Side-chain choices in a minibinder against the L,D-transpeptidase YkuD

A catalytic cysteine distinguishes the active site of YkuD, an L,D-transpeptidase from Bacillales whose enzyme family cross-links the bacterial cell wall. A 71-residue minibinder was modelled against the surface around this cysteine and then mutated. All structures were predictions, and every judgment of binding was computed from their interfaces rather than measured.

Target sequence: MKWILSLLLMLPLWPLQVQAQPQSVKPGDPFIIINKANNKLAFIDDNEVKEILPVGTGKSQELTPEGIFTVKVKAVNPYYRKKNIPGGDPRNPLGSRWIGFDARNTDGRIYGIHGTNQPSSIGKYISNGCVRMHKSDVERLYEKVPIGTKVLITISNEDFKTLAKKNGAIK

Starting binder sequence: MSIAEERLKLLKEVYLKALEENKDDPEMLKAIRVNFDFNSKQIKEKPEGARKYTREEVKEYLTFNVIDAKD

Computed backbone of the complex, before any changes:
């Protein structure tokens, strides 16, 4: 009886493995916010909203999932496997850059931020789920976004500075 | 040897190795062949635009950069 009580009461608090909470965004971290309410992307870095850029998103709300995701894959001139179109081909709908994230537990090769060969689609709810950008915008963003960058996709009436503060990217 | 000729030689070497390494994956084999044909054509048509690539850069665009996107 004495030995059993000692064991049950003396269980150490396991150091919480940092819960598989997504690695928190910290003030000054690079961070991406995509607001589907107005089809704008904000790049946050150095405690500031650095850029606000137009995007195209999914034709319905569920196609571009809301949440916080992590950049897993980056590619220059991505090959489009669904139609076997090589990177750099003008027919390639992904354009010149791919910044893939893990929406819906995917590996960064299914959901992403990418260029387009249809620039008239920017600003519209038209894709099958990915986030489209103008060529110059995605090329510039690609250079600033490391693997592991957090991506918030949301529908909000709040401005990007407020969203960034609420998510910890701006003090 | 010109930069373009060096790139074509490296591309062919990496291509043949990529085919062997992926011989049991028909979809990847198709992507490797399409990438090889396109990149070979581009280098031959615009040799003055060629830069040196590393072996790893060539391997990346032949295989790693294959994307299944929900565009």
């Amino acid at each position: 009886m004495k030995w059993i009580l000692s064991l049950l009461l003396m269980l150490p608090l396991w150091p919480l493995q940092v819960q598989a909470q997504p690695q928190s965004v910290k003030p000054g971290d690079p961070f991406i916010i995509i607001n589907k309410a107005n089809n704008k992307l904000a790049f946050i870095d150095d405690n500031e909203v650095k850029e606000i850029l137009p995007v195209g998103t999914g034709k319905s709300q569920e196609l571009t999932p809301e949440g916080i995701f992590t950049v897993k894959v980056k590619a220059v001139n991505p090959y489009y496997r669904k139609k076997n179109i090589p990177g750099g081909d003008p027919r390639n709908p992904l354009g010149s850059r791919w910044i893939g994230f893990d929406a819906r537990n995917t590996d960064g090769r299914i959901y992403g931020i990418h260029g387009t060969n249809q620039p008239s689609s920017i600003g519209k709810y038209i894709s099958n789920g990915c986030v489209r950008m103008h060529k110059s915008d995605v090329e510039r963003l690609y250079e600033k976004v490391p693997i592991g960058t957090k991506v918030l996709i949301t529908i909000s009436n709040e401005d990007f500075k407020t969203l960034a503060k609420k998510n910890g990217a701006i003090k | 040897m010109s930069i373009a000729e060096e790139r074509l030689k490296l591309l062919k070497e990496v291509y043949l190795k990529a085919l062997e390494e992926n011989k049991d994956d028909p979809e990847m084999l198709k992507a490797i062949r399409v990438n090889f044909d396109f990149n070979s054509k581009q280098i031959k048509e615009k040799p003055e635009g060629a830069r040196k690539y590393t072996r790893e850069e060539v391997k990346e665009y032949l295989t790693f950069n294959v994307i299944d996107a929900k565009d």

In the starting model, the binder's second helix lay against target Y79 and the loop from R81 to D89. The end of its third helix led into a tail, residues 66 to 71, whose backbone hydrogen-bonded to the target and passed target C130. Each candidate was made from, and compared with, the current lead, which was initially the starting design.

1. The first candidate carried V to R at position 66, a mutation predicted to destabilize binding. Binder V66 had rested against target Y79 and R81, whereas the arginine variant could not be placed reliably. A long, positive side chain was plausibly a poor neighbour for target R81, which is also positive. Valine was retained.

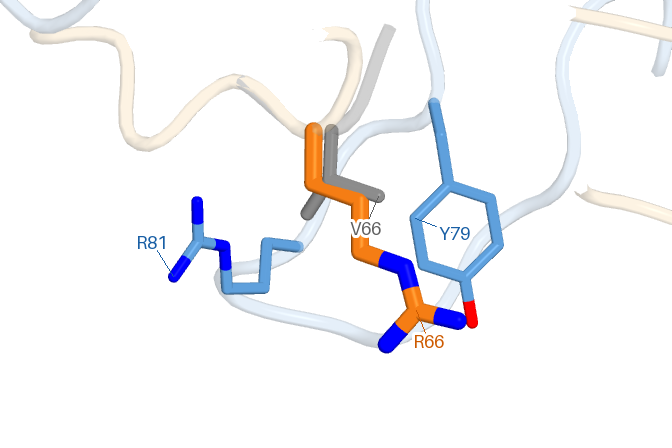
V to R at binder position 66 beside target Y79 and R81, with the old side chain gray, the new one orange and target residues blue. Here and below, any dashes link polar atoms that lie close in one sampled model; a bond that most other predictions lack is treated as absent in the text.

2. D to E at position 71 was likely a setback. Binder D71 had touched target Y80 and P93 and hydrogen-bonded to Y80. The longer glutamate reached target L94 and formed a salt bridge with R132, but gave up the Y80 hydrogen bond. The salt bridge between binder E27 and target R81 also disappeared. These losses apparently outweighed the gains, and the mutation was dropped.

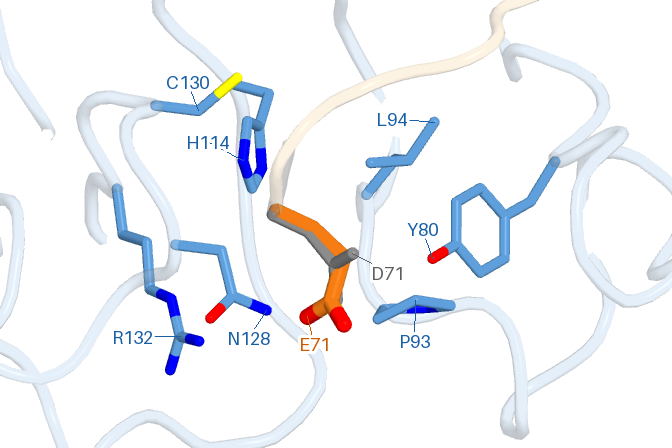
D to E at binder position 71, among target Y80, P93, L94 and R132.

3. Once I to R at position 67 was introduced, the design became a weaker binder in the prediction. Binder I67 had nestled among target P78, L94, W98 and R109 while its backbone paired with Y79 and R81. The variant gave no dependable bound structure and was set aside. This largely nonpolar patch, bordered by an arginine, probably disfavored a bulky positive group.

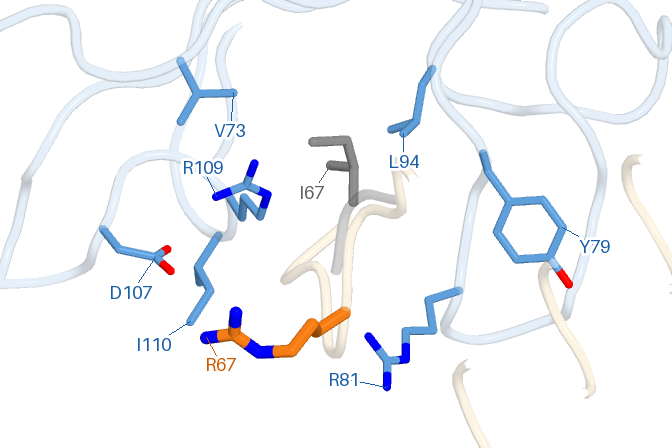
I to R at binder position 67, overlaid on the earlier pose near target Y79, R81, L94 and R109.

4. E to P at position 27 and A to L at position 31 were together expected to lower affinity. Binder E27 had formed a salt bridge with target R81, and binder A31 had lain against target Y79. The new arrangement was uncertain. Proline removed the charge and may have disturbed the helix, while leucine may have crowded the tyrosine. Their effects could not be separated, and neither was kept.

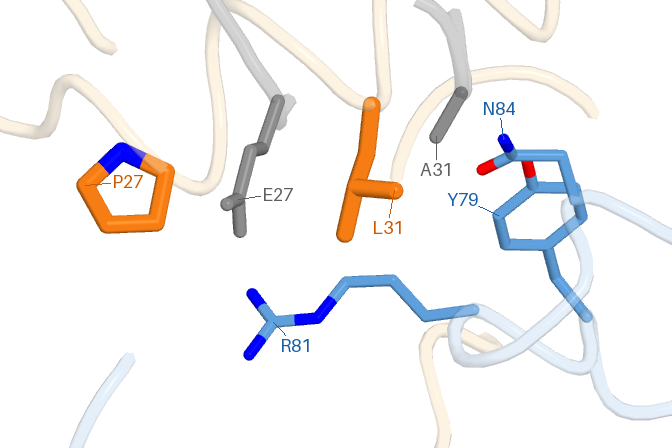
E to P at binder position 27 and A to L at position 31, with target Y79, R81 and N84.

5. The candidate with F to L at position 38 was predicted to bind less avidly than the current lead. The ring of binder F38, on the second helix, had covered target P86, G88 and D89. With leucine, no convincing complex emerged, suggesting that a flat aromatic face suited this loop better than a smaller, branched group. Phenylalanine stayed.

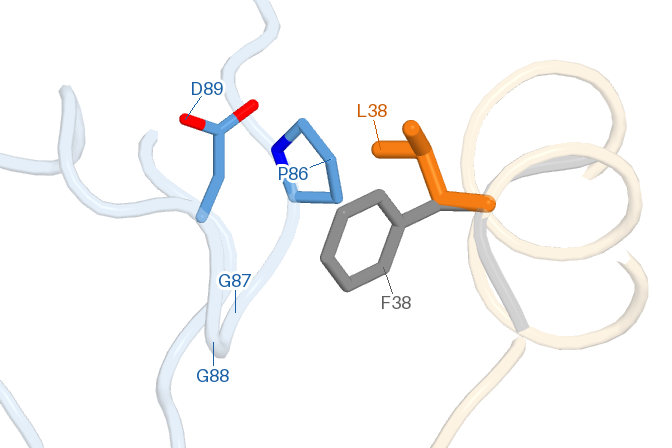
F to L at binder position 38, overlaid on the earlier pose beside target P86, G87, G88 and D89.

6. F to Y at position 38, combined with D to V at position 71, raised predicted affinity. Binder Y38 preserved the ring contacts and added hydrogen bonds to the backbone of target G88 and D89. Binder V71 exchanged the hydrogen bond to target Y80 for packing against L94 and H114, while binder A69 lost its contact with target L94 and its backbone bond to R109. Either the new hydroxyl or the removal of an acidic side chain could have helped. The double mutant became the current lead.

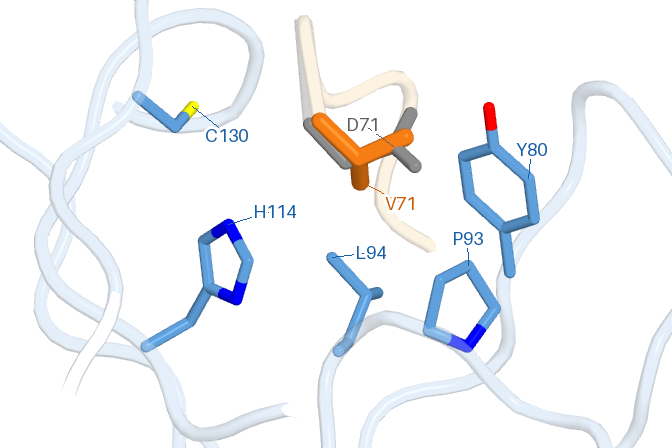
D to V at binder position 71, surrounded by target Y80, P93, L94, H114 and C130.

7. For K to E at position 9, the computed verdict was a strong destabilization of binding. Binder K9, in the first helix, had made no consistent contact with the target, and the variant had no reliable placement. The contacts did not explain this result. Lysine was retained.

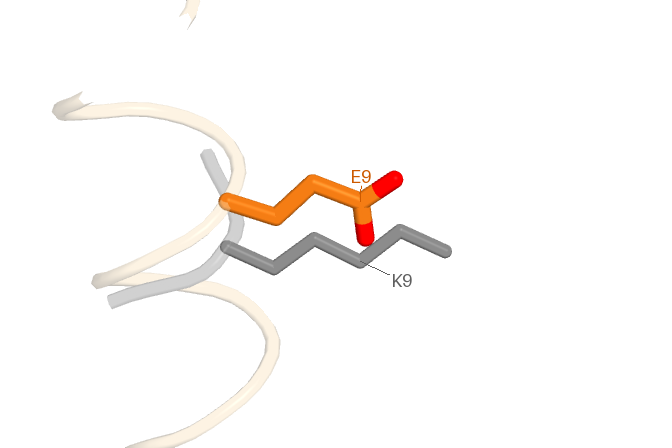
K to E at binder position 9, overlaid on the earlier pose, with no target residue near enough to draw.

8. D to G at position 68 with V to T at position 71 was likely a major setback. Binder D68 had formed a salt bridge with target R81, and binder V71 had sat among target Y80, P93, L94 and H114. How the variant would sit was unclear. Glycine removed the charge and may have loosened the tail, although a cost from the more polar threonine could not be excluded. Both were discarded.

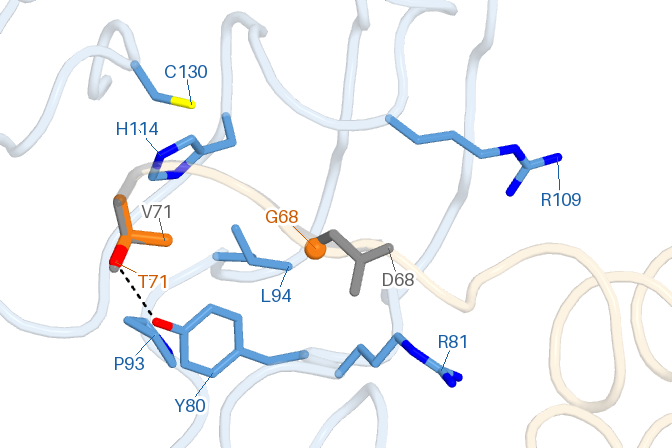
D to G at binder position 68 and V to T at position 71, with target Y80, R81, L94, R109 and H114.

9. With I to V at position 67, the modelled binding became neither tighter nor weaker. The shorter valine kept the backbone pairing and still met target W98 and R109, but no longer reached P78 or L94. Binder N65 shifted its contacts from target A75 and V76 to N77 and P78, perhaps compensating. The current lead kept isoleucine.

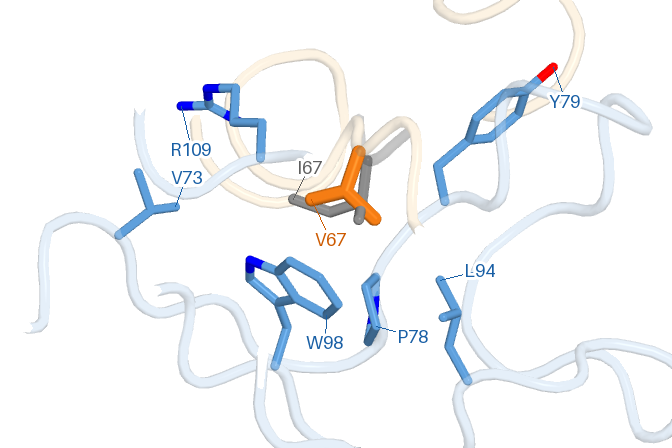
I to V at binder position 67, near target P78, L94, W98 and R109.

10. V to S at position 71 was expected to leave affinity about intact. Serine surrendered contact with target L94 and H114 but restored the hydrogen bond to Y80, and binder A69 regained contact with target L94. A small polar group thus seemed a fair exchange for nonpolar packing at the end of the tail. Valine remained.

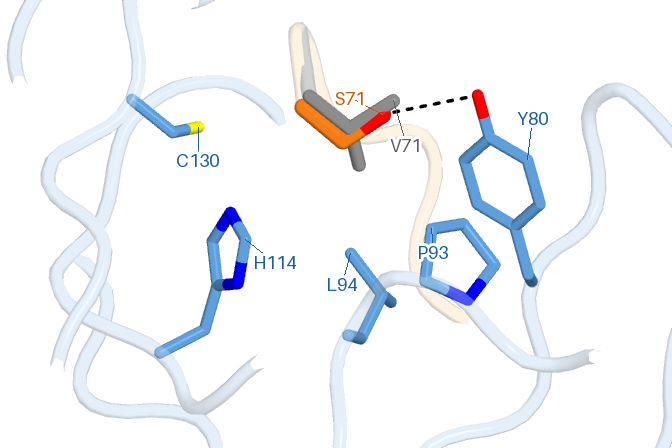
V to S at binder position 71, with target Y80, P93, L94 and H114.

11. The candidate with N to W at position 65 and I to D at position 67 was expected to bind far less avidly than the current lead. Binder N65, ending the third helix, had touched target A75 and hydrogen-bonded to the V76 backbone. Tryptophan may have been too large there, while aspartate brought a charge to the position facing target L94 and W98. No trustworthy complex was obtained, and the pair was rejected with neither mutation singled out.

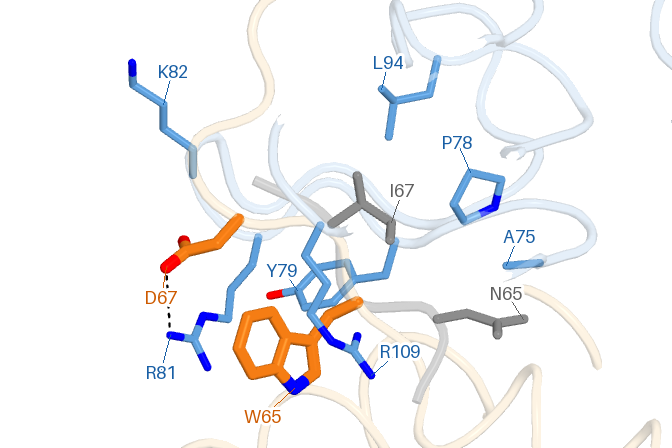
N to W at binder position 65 and I to D at position 67, near target A75, P78, Y79, L94 and R109.

12. K to Q at position 30 lowered predicted affinity and was not adopted. Both side chains reached from the second helix to target N84, so the contacts offered no explanation for the difference.

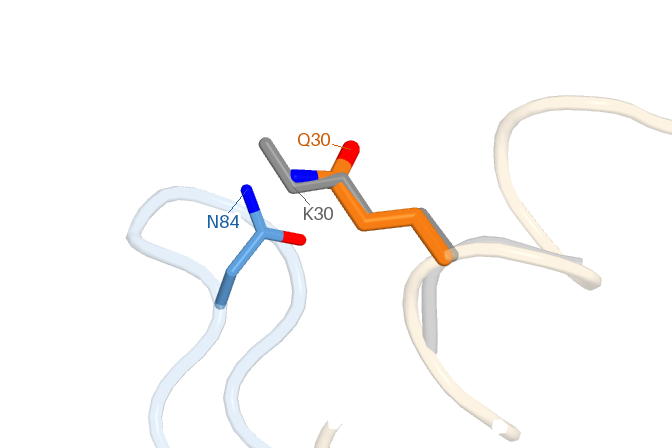
K to Q at binder position 30, beside target N84.

13. K to M at position 70 was computed to destabilize binding. Methionine preserved the tail's packing against target I110, Y111 and N128 and its backbone bonds with I110, G129 and C130. Elsewhere, binder D68 gained a backbone hydrogen bond to target K82, and binder N65 lost its bond to target V76. The positive charge may have mattered, though the local contacts did not show how. Lysine stayed.

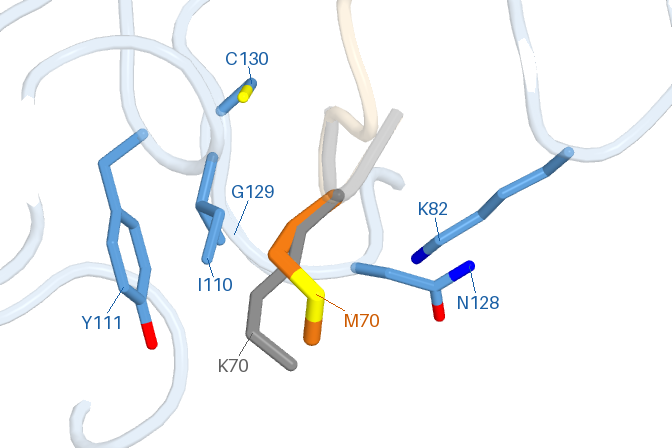
K to M at binder position 70, among target I110, Y111, N128, G129 and C130.

14. D to M at position 68 was likely a severe setback. Methionine still touched target R81, added contact with K82 and kept the backbone bond to R109, but could not form the salt bridge with R81. Extra packing apparently could not replace charge pairing in these basic surroundings, a reading consistent with candidate 8. Aspartate was retained.

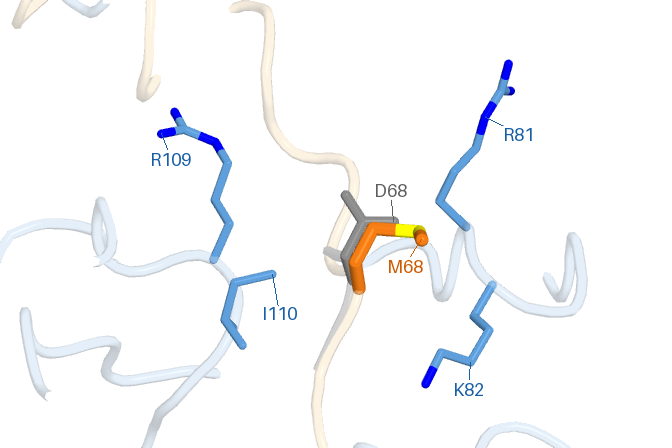
D to M at binder position 68, with target R81, K82, R109 and I110.

15. Once N to Q at position 35 was introduced, the design became a tighter binder in the prediction. Binder N35 had leaned on target Y79. Glutamine, longer by a methylene group, instead reached target P86 and hydrogen-bonded to the G87 backbone. This probably secured the second helix to the loop, although binder N65 lost its bond to target V76. The candidate became the current lead.

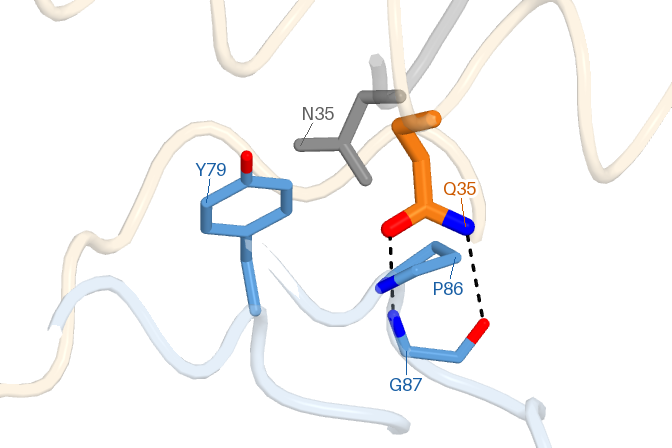
N to Q at binder position 35, beside target Y79, P86 and G87.

16. I to V at position 67, now made alongside binder Q35, was expected to raise affinity greatly. Valine again kept the backbone pairing and the contacts with target W98 and R109 while losing L94. This time binder F64 gained packing against target V73 and R109, and binder N65 recovered its bond to target V76. The smaller side chain may have let the third helix settle more closely. The mutation, neutral in candidate 9, was carried forward in this new background.

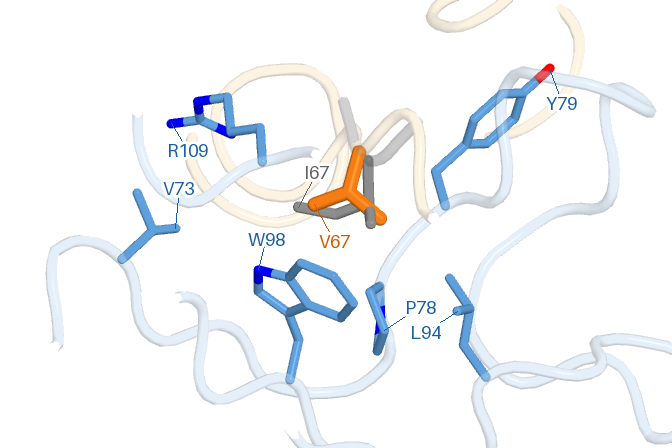
I to V at binder position 67, with target V73, Y79, L94, W98 and R109.

17. The candidate with A to V at position 69 was predicted to bind far less avidly than the current lead. Binder A69 had touched only target W98, whereas valine also met Y80, L94, I110 and C130. However, neighbouring binder K70 lost its packing against target I110 and Y111 and its backbone bond with G129. The added bulk probably displaced the tail, and alanine was kept.

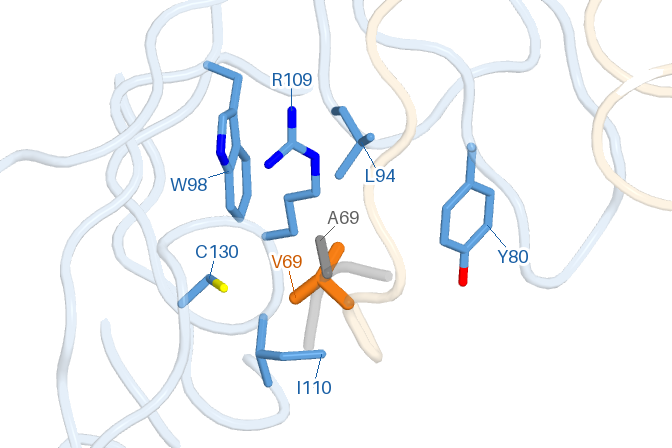
A to V at binder position 69, among target Y80, L94, W98, I110 and C130.

The best design overall was candidate 16, which had a confidently modelled interface and was predicted to bind far better than the start. It carried N to Q at position 35, F to Y at position 38, I to V at position 67 and D to V at position 71.

Final binder sequence: MSIAEERLKLLKEVYLKALEENKDDPEMLKAIRVQFDYNSKQIKEKPEGARKYTREEVKEYLTFNVVDAKV

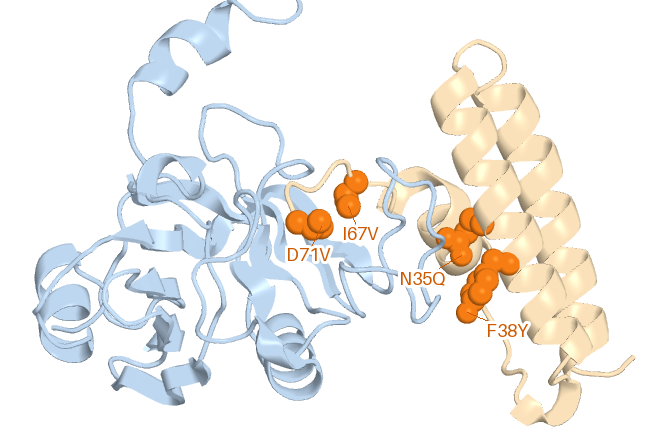
The final complex, with the target pale blue, the binder pale orange and the side chains that differ from the start shown as orange spheres.

Against this target, the predictions favored a tail whose backbone paired with target Y79, R81, R109, I110, G129 and C130. Along that tail they favored valine at binder position 66, a branched nonpolar residue at 67 (valine when Q35 was present), aspartate at 68 opposite target R81, a small alanine at 69 and lysine at 70. Position 71 accepted a small, uncharged residue, either valine or serine. Just before the tail, binder F64 and N65 engaged the target strand bearing V73 and V76.

On the second helix, the predictions favored glutamine at position 35 and an aromatic ring at 38, where the tyrosine, like the glutamine, hydrogen-bonded to the backbone of the target loop. They also favored keeping binder K9 and K30, for reasons the contacts left unclear. They disfavored arginine at binder position 66 or 67, leucine at 38, proline at 27 combined with leucine at 31, tryptophan at 65 combined with aspartate at 67, loss of the charged side chain at 68 or 70, and extra bulk at 69.